The surface covered by this antibody Fv lies on a Fido domain-containing protein from Halobacteria. It is formed by helical segments and their adjoining loops, and combines a hydrophobic patch of proline, valine, isoleucine and tyrosine with several acidic side chains. All structures and outcomes described here were predicted computationally, and none was measured.

Target sequence: MSDELPTAKEILATHELVEEHWDLKYRGTRVAAPRLKFKRLLRRVSESEPVYPRAAALLREIATEHYFEDGNKRTAWLTMRDYLDRHGEKPADTGETAVQVMKRIRRFDTEELAIWLVTGDLDHDKLEP

Starting Fv: VH: QVQLQESGPGLVKPSETLSLTCTVSGFIDSSNRLHWVRQAPGKGLEWLGVISGGGSTYYNTPFTSRLTISVDTSKNQFSLKLSSVTAADTAVYYCARTDNNILLHWGQGTLVTVSS VL: EIVLTQSPDFQSVTPKEKVTITCRASQSVGYILHWYQQKPDQSPKLLIKHASTLQSGIPSRFSGSGSGTDFTLTINSLEAEDAATYYCQQRWAQPYTFGQGTKLEIK

Modelled complex:
Amino acid sequence: MSDELPTAKEILATHELVEEHWDLKYRGTRVAAPRLKFKRLLRRVSESEPVYPRAAALLREIATEHYFEDGNKRTAWLTMRDYLDRHGEKPADTGETAVQVMKRIRRFDTEELAIWLVTGDLDHDKLEP
Amino acid sequence: QVQLQESGPGLVKPSETLSLTCTVSGFIDSSNRLHWVRQAPGKGLEWLGVISGGGSTYYNTPFTSRLTISVDTSKNQFSLKLSSVTAADTAVYYCARTDNNILLHWGQGTLVTVSS
Amino acid sequence: EIVLTQSPDFQSVTPKEKVTITCRASQSVGYILHWYQQKPDQSPKLLIKHASTLQSGIPSRFSGSGSGTDFTLTINSLEAEDAATYYCQQRWAQPYTFGQGTKLEIK
Repeated sequence: MSDELPTAKEILATHELVEEHWDLKYRGTRVAAPRLKFKRLLRRVSESEPVYPRAAALLREIATEHYFEDGNKRTAWLTMRDYLDRHGEKPADTGETAVQVMKRIRRFDTEELAIWLVTGDLDHDKLEP
Repeated sequence: QVQLQESGPGLVKPSETLSLTCTVSGFIDSSNRLHWVRQAPGKGLEWLGVISGGGSTYYNTPFTSRLTISVDTSKNQFSLKLSSVTAADTAVYYCARTDNNILLHWGQGTLVTVSS
Repeated sequence: EIVLTQSPDFQSVTPKEKVTITCRASQSVGYILHWYQQKPDQSPKLLIKHASTLQSGIPSRFSGSGSGTDFTLTINSLEAEDAATYYCQQRWAQPYTFGQGTKLEIK
């Protein structure tokens, strides 16, 4: 399906907005050939079903793979949120719990994150320090 | 309480455009997700598409070329236009709104008959 | 597209009996499956959300179970007012889909 996934250019542009909005100290990409790497990420994401599985894959990949010097988690969140919005959807949980999930995102696999995006349900034991 | 009500012509000629409006009690903001679902007589439910209060839309695949959903937050309304209708589009049309990503609030439904 | 297949299509049931309706998904939907009741000339009414959670205001004789691809709606001790058509719905993947429906009648 070739619908509504962001382009590599759009992910980079979202990150530029994050850099400016939060006045990040460390800027730019951390990887060589970032457009190619984002194209590969998008190919992997497209193997999942739209909408929530793909949203979760975008969130986790961008948050954990360190494509940027800083702002990876915020860029991941905005990219995921924009993707859901293009499909008329939104994450179920946007409050303090979402902040805690993002801080500990490596503890959750993509399926767990997809369920959380749909329902707000998650294993709260994984949020403990 | 949230109430939804469909309105529009009950009879539409083949090849013309079916046009319906759903009025939502209360207000519509960018966080709302508003859906259209239809049910042909004696048949099951078919999801047509969704619109956010901000105007982002997504349509079920068979309808992508014929369906337009739009929202007017100043009137607390959202609408459906389905072009080039045939008898296969005869159905009861429901508008619905989600609560926590679940279709909880439904209108009463309105029958639209496509006939010469 | 995820196809939901319900069984049976139709069932005639004696009051106070237990009724079981199944929904099978063509791919896993986790537990993002909901059950609706629709009476003649009425809009659908939510009964069970997320496979097993009873919606507020729904009688406790209704229950749901399952995850992945196999789901069950159970009515313990059917009442006359439960004569209706029942639909499962998934909202895991777009397009969102409904099962074909199960019609219950009272003997």

Residues are numbered sequentially along each chain, not by an antibody scheme. Binder residues are marked heavy or light, and all others belong to the target. In the starting model, CDR-L3 lay against target P50, V51, P53, H87 and E89, while CDR-L1 and CDR-L2 covered I115, V118 and T119. The heavy chain mainly met the stretch from D85 to K90. This design was the first running best.

## Variant 1: light Q94K

Light Q94, in CDR-L3, rested against target V51 and H87, hydrogen-bonded to the H87 backbone and shared a main-chain hydrogen bond with P50. Its replacement by lysine underperformed in silico. Lysine kept both bonds and added a salt bridge to E89, but no longer lay against H87. The new charge pair apparently did not compensate for the poorer fit.

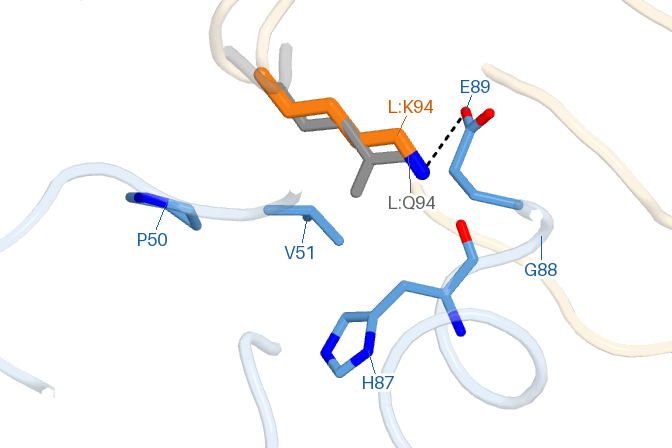
Light Q94K, with the old side chain in gray, the new one in orange, and target P50, V51, H87, G88 and E89 in blue. Here and below, any dashes link polar atoms that lie close in one sampled model; the text goes by what most predictions agree on, which may be fewer bonds.

## Variant 2: light Q94R

Arginine replaced the same glutamine beside target P50, V51 and H87. The calculation strongly disfavored it. The complex could not be modelled reliably, so no contacts explain the result, although arginine may be too large for this site.

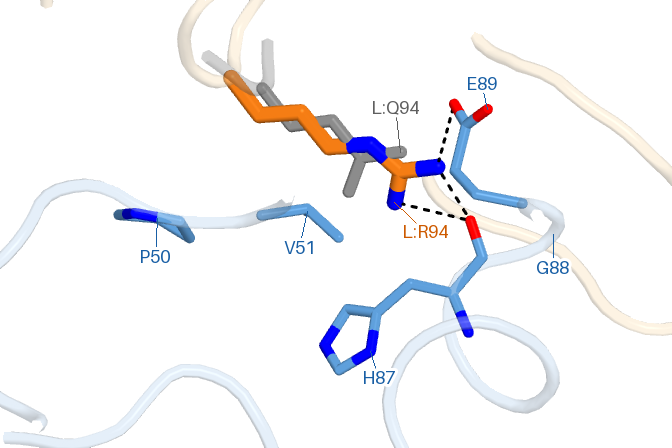
Light Q94R beside target P50, V51, H87, G88 and E89.

## Variant 3: heavy N101D/light A93Y

Heavy N101, in CDR-H3, hydrogen-bonded to the backbone of target V118, and light A93, in CDR-L3, only grazed E49, P50 and V51. The double substitution outperformed the starting design in silico and became the running best. The aspartate touched V118 without the hydrogen bond, while the tyrosine lay against E49 and P53. Light W92 also reached V118, and heavy S31 lost its backbone bond to K90. The aromatic ring plausibly covered surface that alanine had left open, but neither substitution was tested alone.

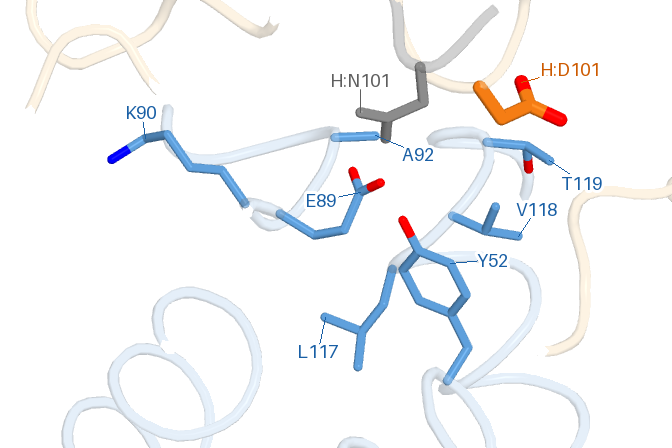
Heavy N101D among target residues including K90, A92, V118 and T119.

## Variant 4: heavy S56R/light Y31D

Heavy S56, in CDR-H2, touched and hydrogen-bonded to target D85, while light Y31, in CDR-L1, covered I115. This variant was inferior to the running best by the score. Arginine formed a salt bridge with D85 but also approached the like-charged R86, and aspartate made no lasting contact. Charge repulsion, the uncovering of I115, or both could account for the decline.

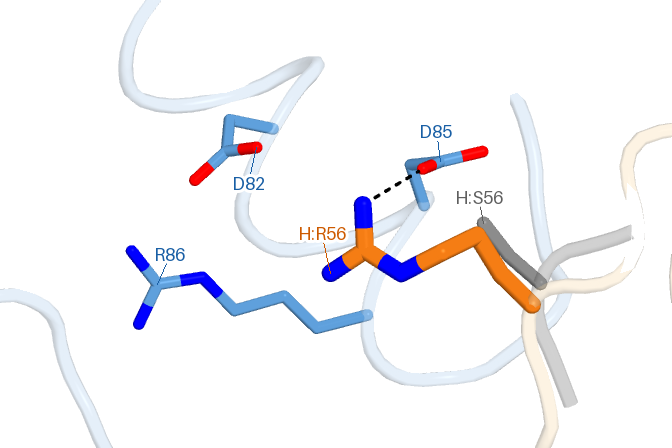
Heavy S56R with target D82, D85 and R86.

## Variant 5: heavy D101N/light Y93S

Heavy D101, which touched target V118, reverted to asparagine, and light Y93, which lay against E49 and P53, became serine. The pair was disfavored by the calculation. Asparagine recovered its bond to the V118 backbone, and serine bonded to E49 and the P50 backbone. However, light position 93 lost P53, light W92 lost V118, and light Q94 no longer rested on H87. This suggests that the added hydrogen bonds were worth less than the packing given up.

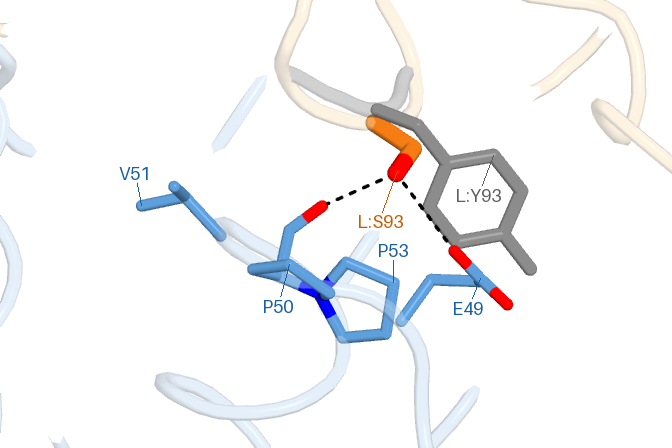
Light Y93S with target E49, P50, V51 and P53.

## Variant 6: light Q94N

Light Q94, which contacted target P50 and V51 and now bonded to both the backbone and side chain of H87, was shortened by one methylene group. The variant underperformed the running best in silico. Asparagine retained the P50 bond and the V51 contact but lost its interactions with H87, probably because its amide could not reach as far.

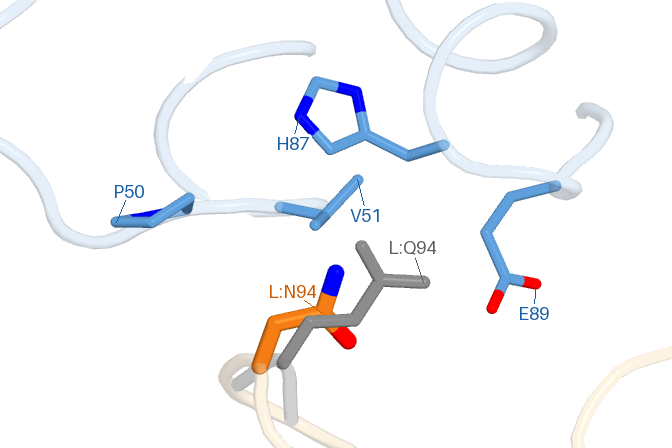
Light Q94N near target P50, V51, H87 and E89.

## Variant 7: heavy N100Y/light H50Y

Tyrosines replaced heavy N100, a CDR-H3 residue in marginal contact with target A92, and light H50, a CDR-L2 residue resting on T119. By the score, the result was far inferior. No dependable binding arrangement emerged. One or both rings may have crowded the interface, but their effects could not be separated.

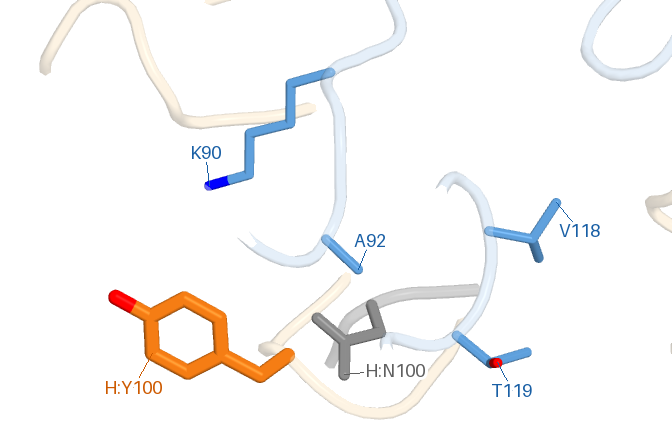
Heavy N100Y with target K90, A92, V118 and T119.

## Variant 8: light Y96N

Light Y96, in CDR-L3, hydrogen-bonded to target E89. The calculation disfavored asparagine in its place. The shorter side chain made no persistent contact and presumably fell short of the carboxylate. A new bond from light Q94 to E89 did not appear to make up the loss.

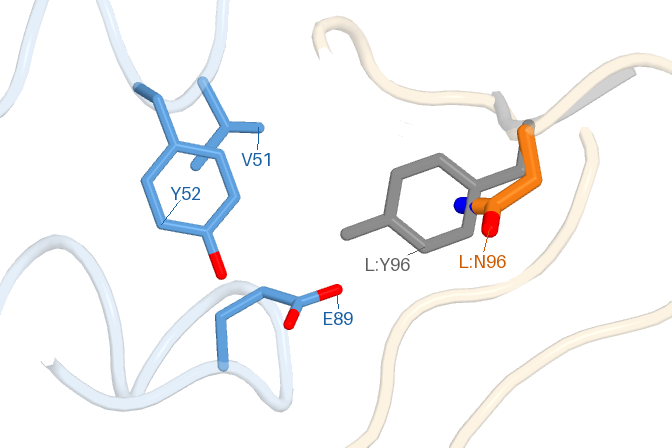
Light Y96N with target V51, Y52 and E89.

## Variant 9: light T53E

Light T53, in CDR-L2, had no regular contact with the target. Glutamate here performed about the same in silico and was not carried forward. It brought a negative charge near target D121, perhaps tolerated because a peripheral side chain can remain solvated.

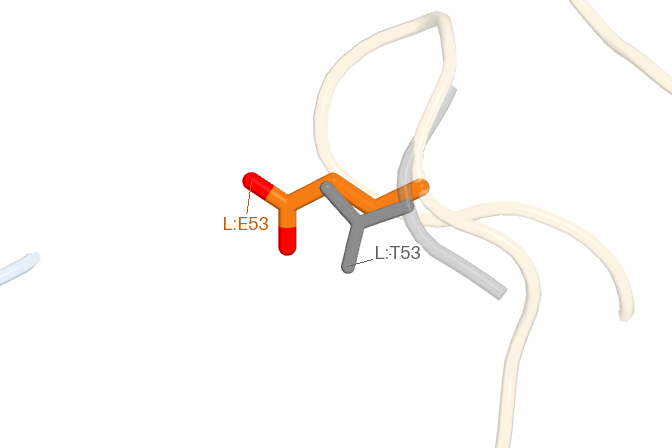
Light T53E, with no target residue near enough to be drawn.

## Variant 10: light R91Y

Light R91, in CDR-L3, formed a salt bridge with target E89. Tyrosine was favored by the calculation, and this variant became the running best. The new residue both hydrogen-bonded to E89 and lay against it. A neutral donor with a broad ring may suit this glutamate better than arginine, whose charge is costly to withdraw from water.

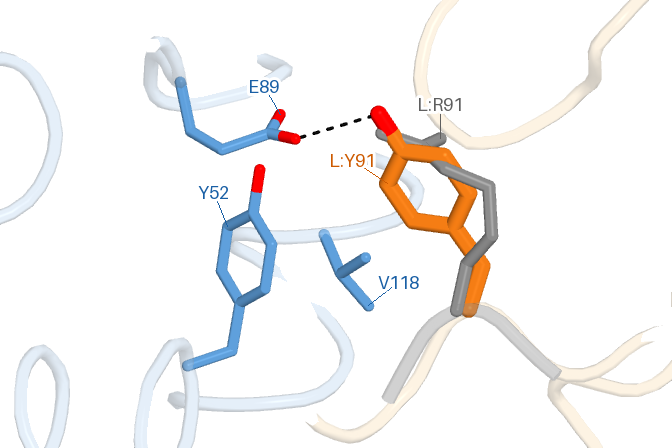
Light R91Y with target Y52, E89 and V118.

## Variant 11: light Q94F/Y96W

Phenylalanine replaced light Q94, the partner of target P50, V51 and H87, and tryptophan replaced light Y96, which bonded to E89. Together they underperformed the running best by a wide margin in silico. The placement of the Fv was too uncertain to assign contacts. Both substitutions added bulk and removed a group that had bonded to the target, so either could have been responsible.

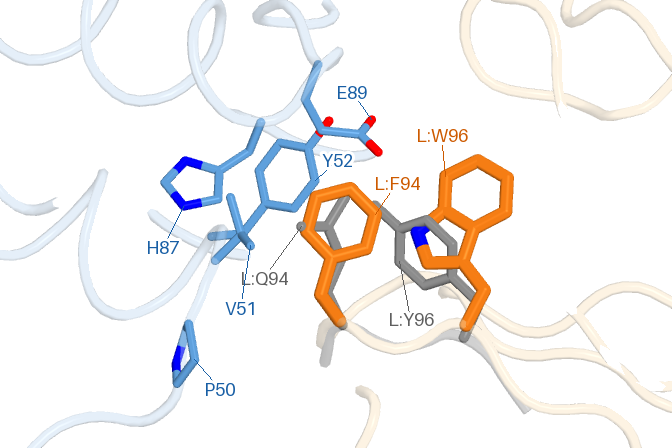
Light Q94F/Y96W with target P50, V51, Y52, H87 and E89.

## Variant 12: light Y96E

Light Y96, with its hydrogen bond to target E89, was changed to glutamate. This substitution was heavily disfavored by the calculation. No trustworthy model of the complex resulted, but a carboxylate in place of the tyrosine donor would be expected to repel E89. That would fit a larger penalty than neutral asparagine incurred.

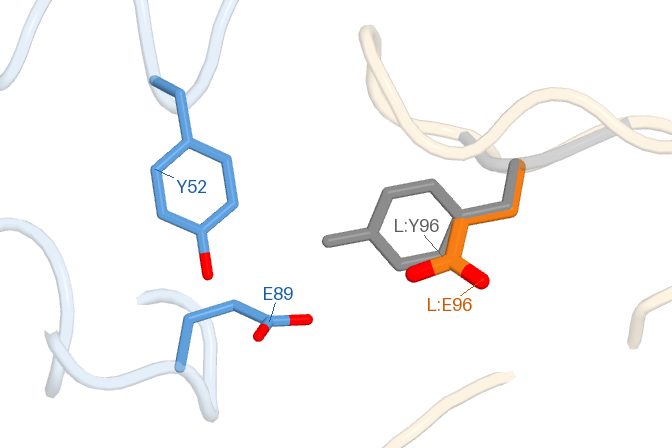
Light Y96E, superposed on the earlier design's pose, with target Y52 and E89.

## Variant 13: light Q94W

Tryptophan was introduced alone at light Q94, where glutamine engaged target P50, V51 and H87. The variant proved far inferior by the score. Its binding mode was unresolved, leaving only the inference that an indole fits poorly in the glutamine's space and cannot reproduce its bonds to H87.

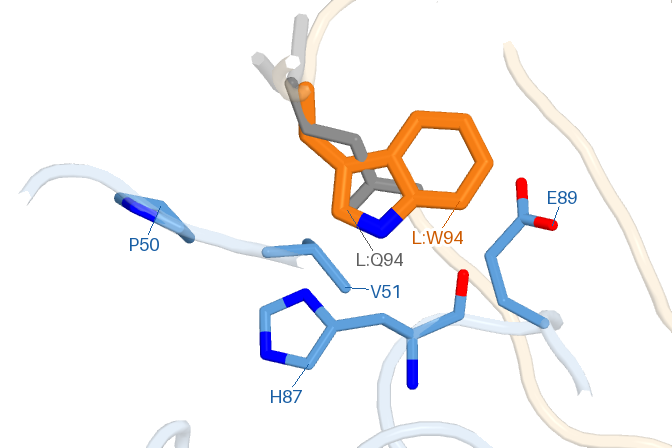
Light Q94W, superposed on the earlier design's pose, with target P50, V51, H87 and E89.

## Variant 14: heavy S56N/T57A

In CDR-H2, heavy S56 bonded to the side chain and backbone of target D85, and heavy T57 brushed R86. The calculation was essentially indifferent to the pair, and the running best was unchanged. Asparagine still touched D85 and bonded to its side chain, though not its backbone, while alanine remained at the fringe of R86. A small, neutral donor seemed sufficient for D85.

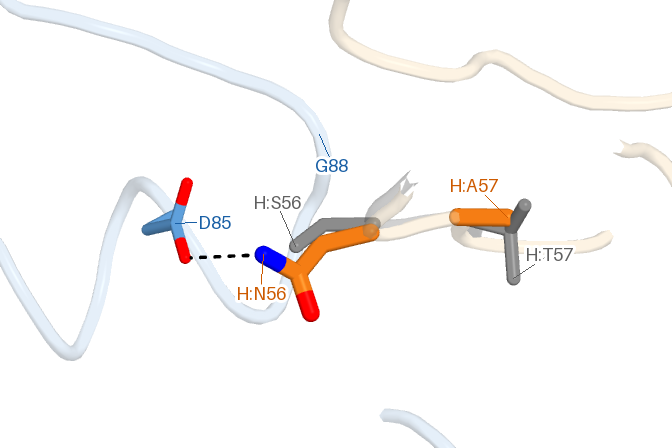
Heavy S56N/T57A with target D85 and G88.

## Variant 15: heavy I28S/light W92L

Heavy I28, in CDR-H1, had no sustained target contact, whereas light W92, in CDR-L3, spanned P53, A114, I115 and V118. The variant was superior by the score and became the running best. Serine likewise stayed clear of the target. Leucine kept only P53 of the former contacts but gained a main-chain hydrogen bond with Y52, while light I32 reached I115 and heavy S52 reached G88. The smaller side chain may have let CDR-L3 settle closer, although a contribution from heavy I28S could not be excluded.

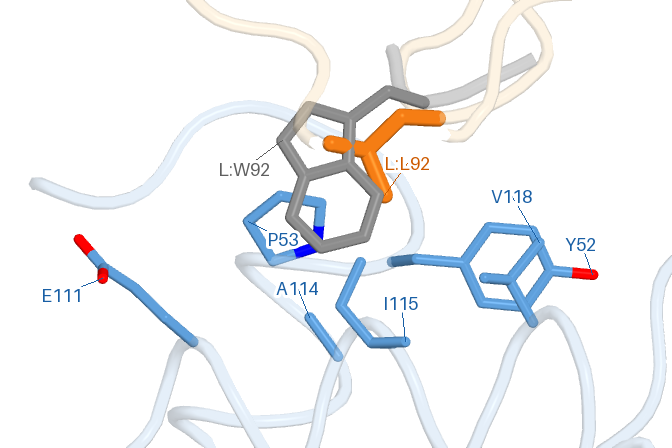
Light W92L with target Y52, P53, E111, A114, I115 and V118.

## Variant 16: heavy N32S/light Q94L

Heavy N32, in CDR-H1, skimmed target K90, and light Q94 still engaged P50, V51 and H87. In silico, this pair greatly underperformed the running best. Serine made no stable contact. Leucine preserved the P50 bond and the packing against V51 and H87, but lost the bond to the H87 backbone, and the bond between light L92 and target Y52 also disappeared. Removal of the glutamine amide is a plausible cause, though it was not isolated here.

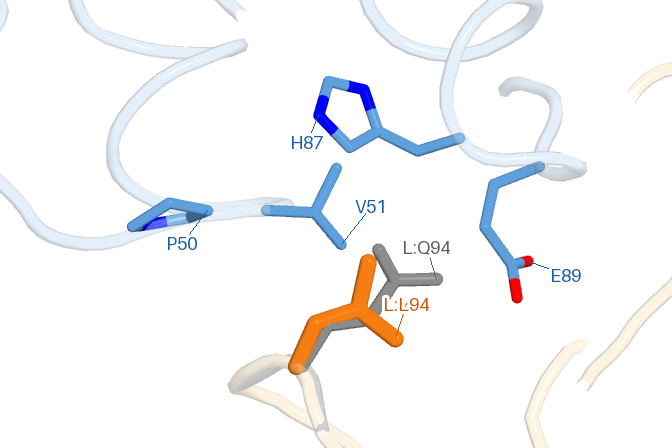
Light Q94L with target P50, V51, H87 and E89.

## Variant 17: heavy T57A/light Y91R

Heavy T57 lay at the edge of target R86, while light Y91 by now rested against Y52 and E89 and hydrogen-bonded to the latter. The calculation disfavored the combination. Alanine only grazed target S2 and R86, and arginine restored the E89 salt bridge without the ring's packing. The reversion was the likelier cause, since tyrosine alone had been favored in variant 10 and heavy T57A had been part of a neutral pair in variant 14.

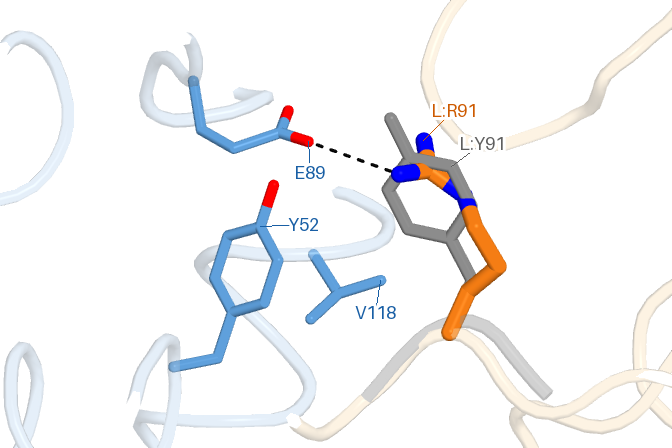
Light Y91R with target Y52, E89 and V118.

## Final design

Variant 15 was the best overall, carrying heavy I28S/N101D and light R91Y/W92L/A93Y. It far outperformed the starting design in silico, and its interface was predicted with confidence.

Final Fv: VH: QVQLQESGPGLVKPSETLSLTCTVSGFSDSSNRLHWVRQAPGKGLEWLGVISGGGSTYYNTPFTSRLTISVDTSKNQFSLKLSSVTAADTAVYYCARTDNDILLHWGQGTLVTVSS VL: EIVLTQSPDFQSVTPKEKVTITCRASQSVGYILHWYQQKPDQSPKLLIKHASTLQSGIPSRFSGSGSGTDFTLTINSLEAEDAATYYCQQYLYQPYTFGQGTKLEIK

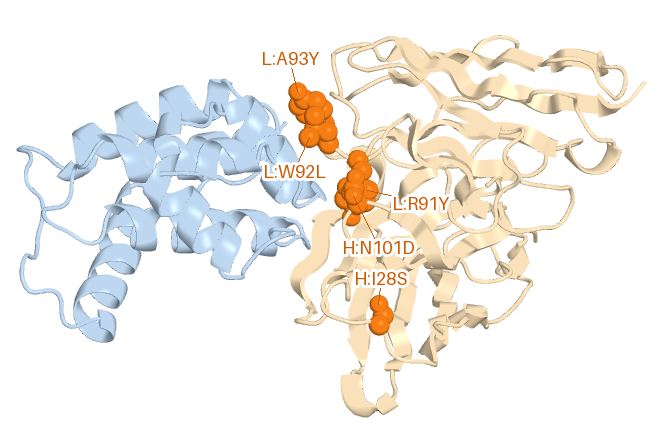
The final complex, with the target in pale blue, the binder in pale orange and side chains that differ from the start as orange spheres.

## What the predictions favor against this target

The predictions favored an interface centered on CDR-L3, with main-chain hydrogen bonds to target P50 and Y52. Light position 94 was best served by glutamine, the only residue tried that was seen both to lie against H87 and to bond to it. Target E89 was best met by tyrosines at light 91 and 96, which offer neutral donors with long reach. Leucine at light 92 and tyrosine at light 93 covered P53, and aspartate at heavy 101 touched V118, although each entered the design alongside another substitution.

Around this core, the preferred model kept light Y31 and I32 on the hydrophobic patch at I115 and V118, light H50 on T119, and heavy Y58 on H87. Heavy R33, which was never varied, formed a salt bridge with E89. Serine or asparagine at heavy 56 suited D85.

The calculations argued against shorter, bulkier, cationic or purely hydrophobic replacements at light 94, and against short or acidic residues at light 96. Also disfavored, as pairs, were tyrosines at heavy 100 and light 50, and arginine at heavy 56 with aspartate at light 31. Despite the acidic residues on this surface, every variant that introduced lysine or arginine underperformed in silico. Close packing combined with well-placed neutral hydrogen bonds was predicted to serve this target better.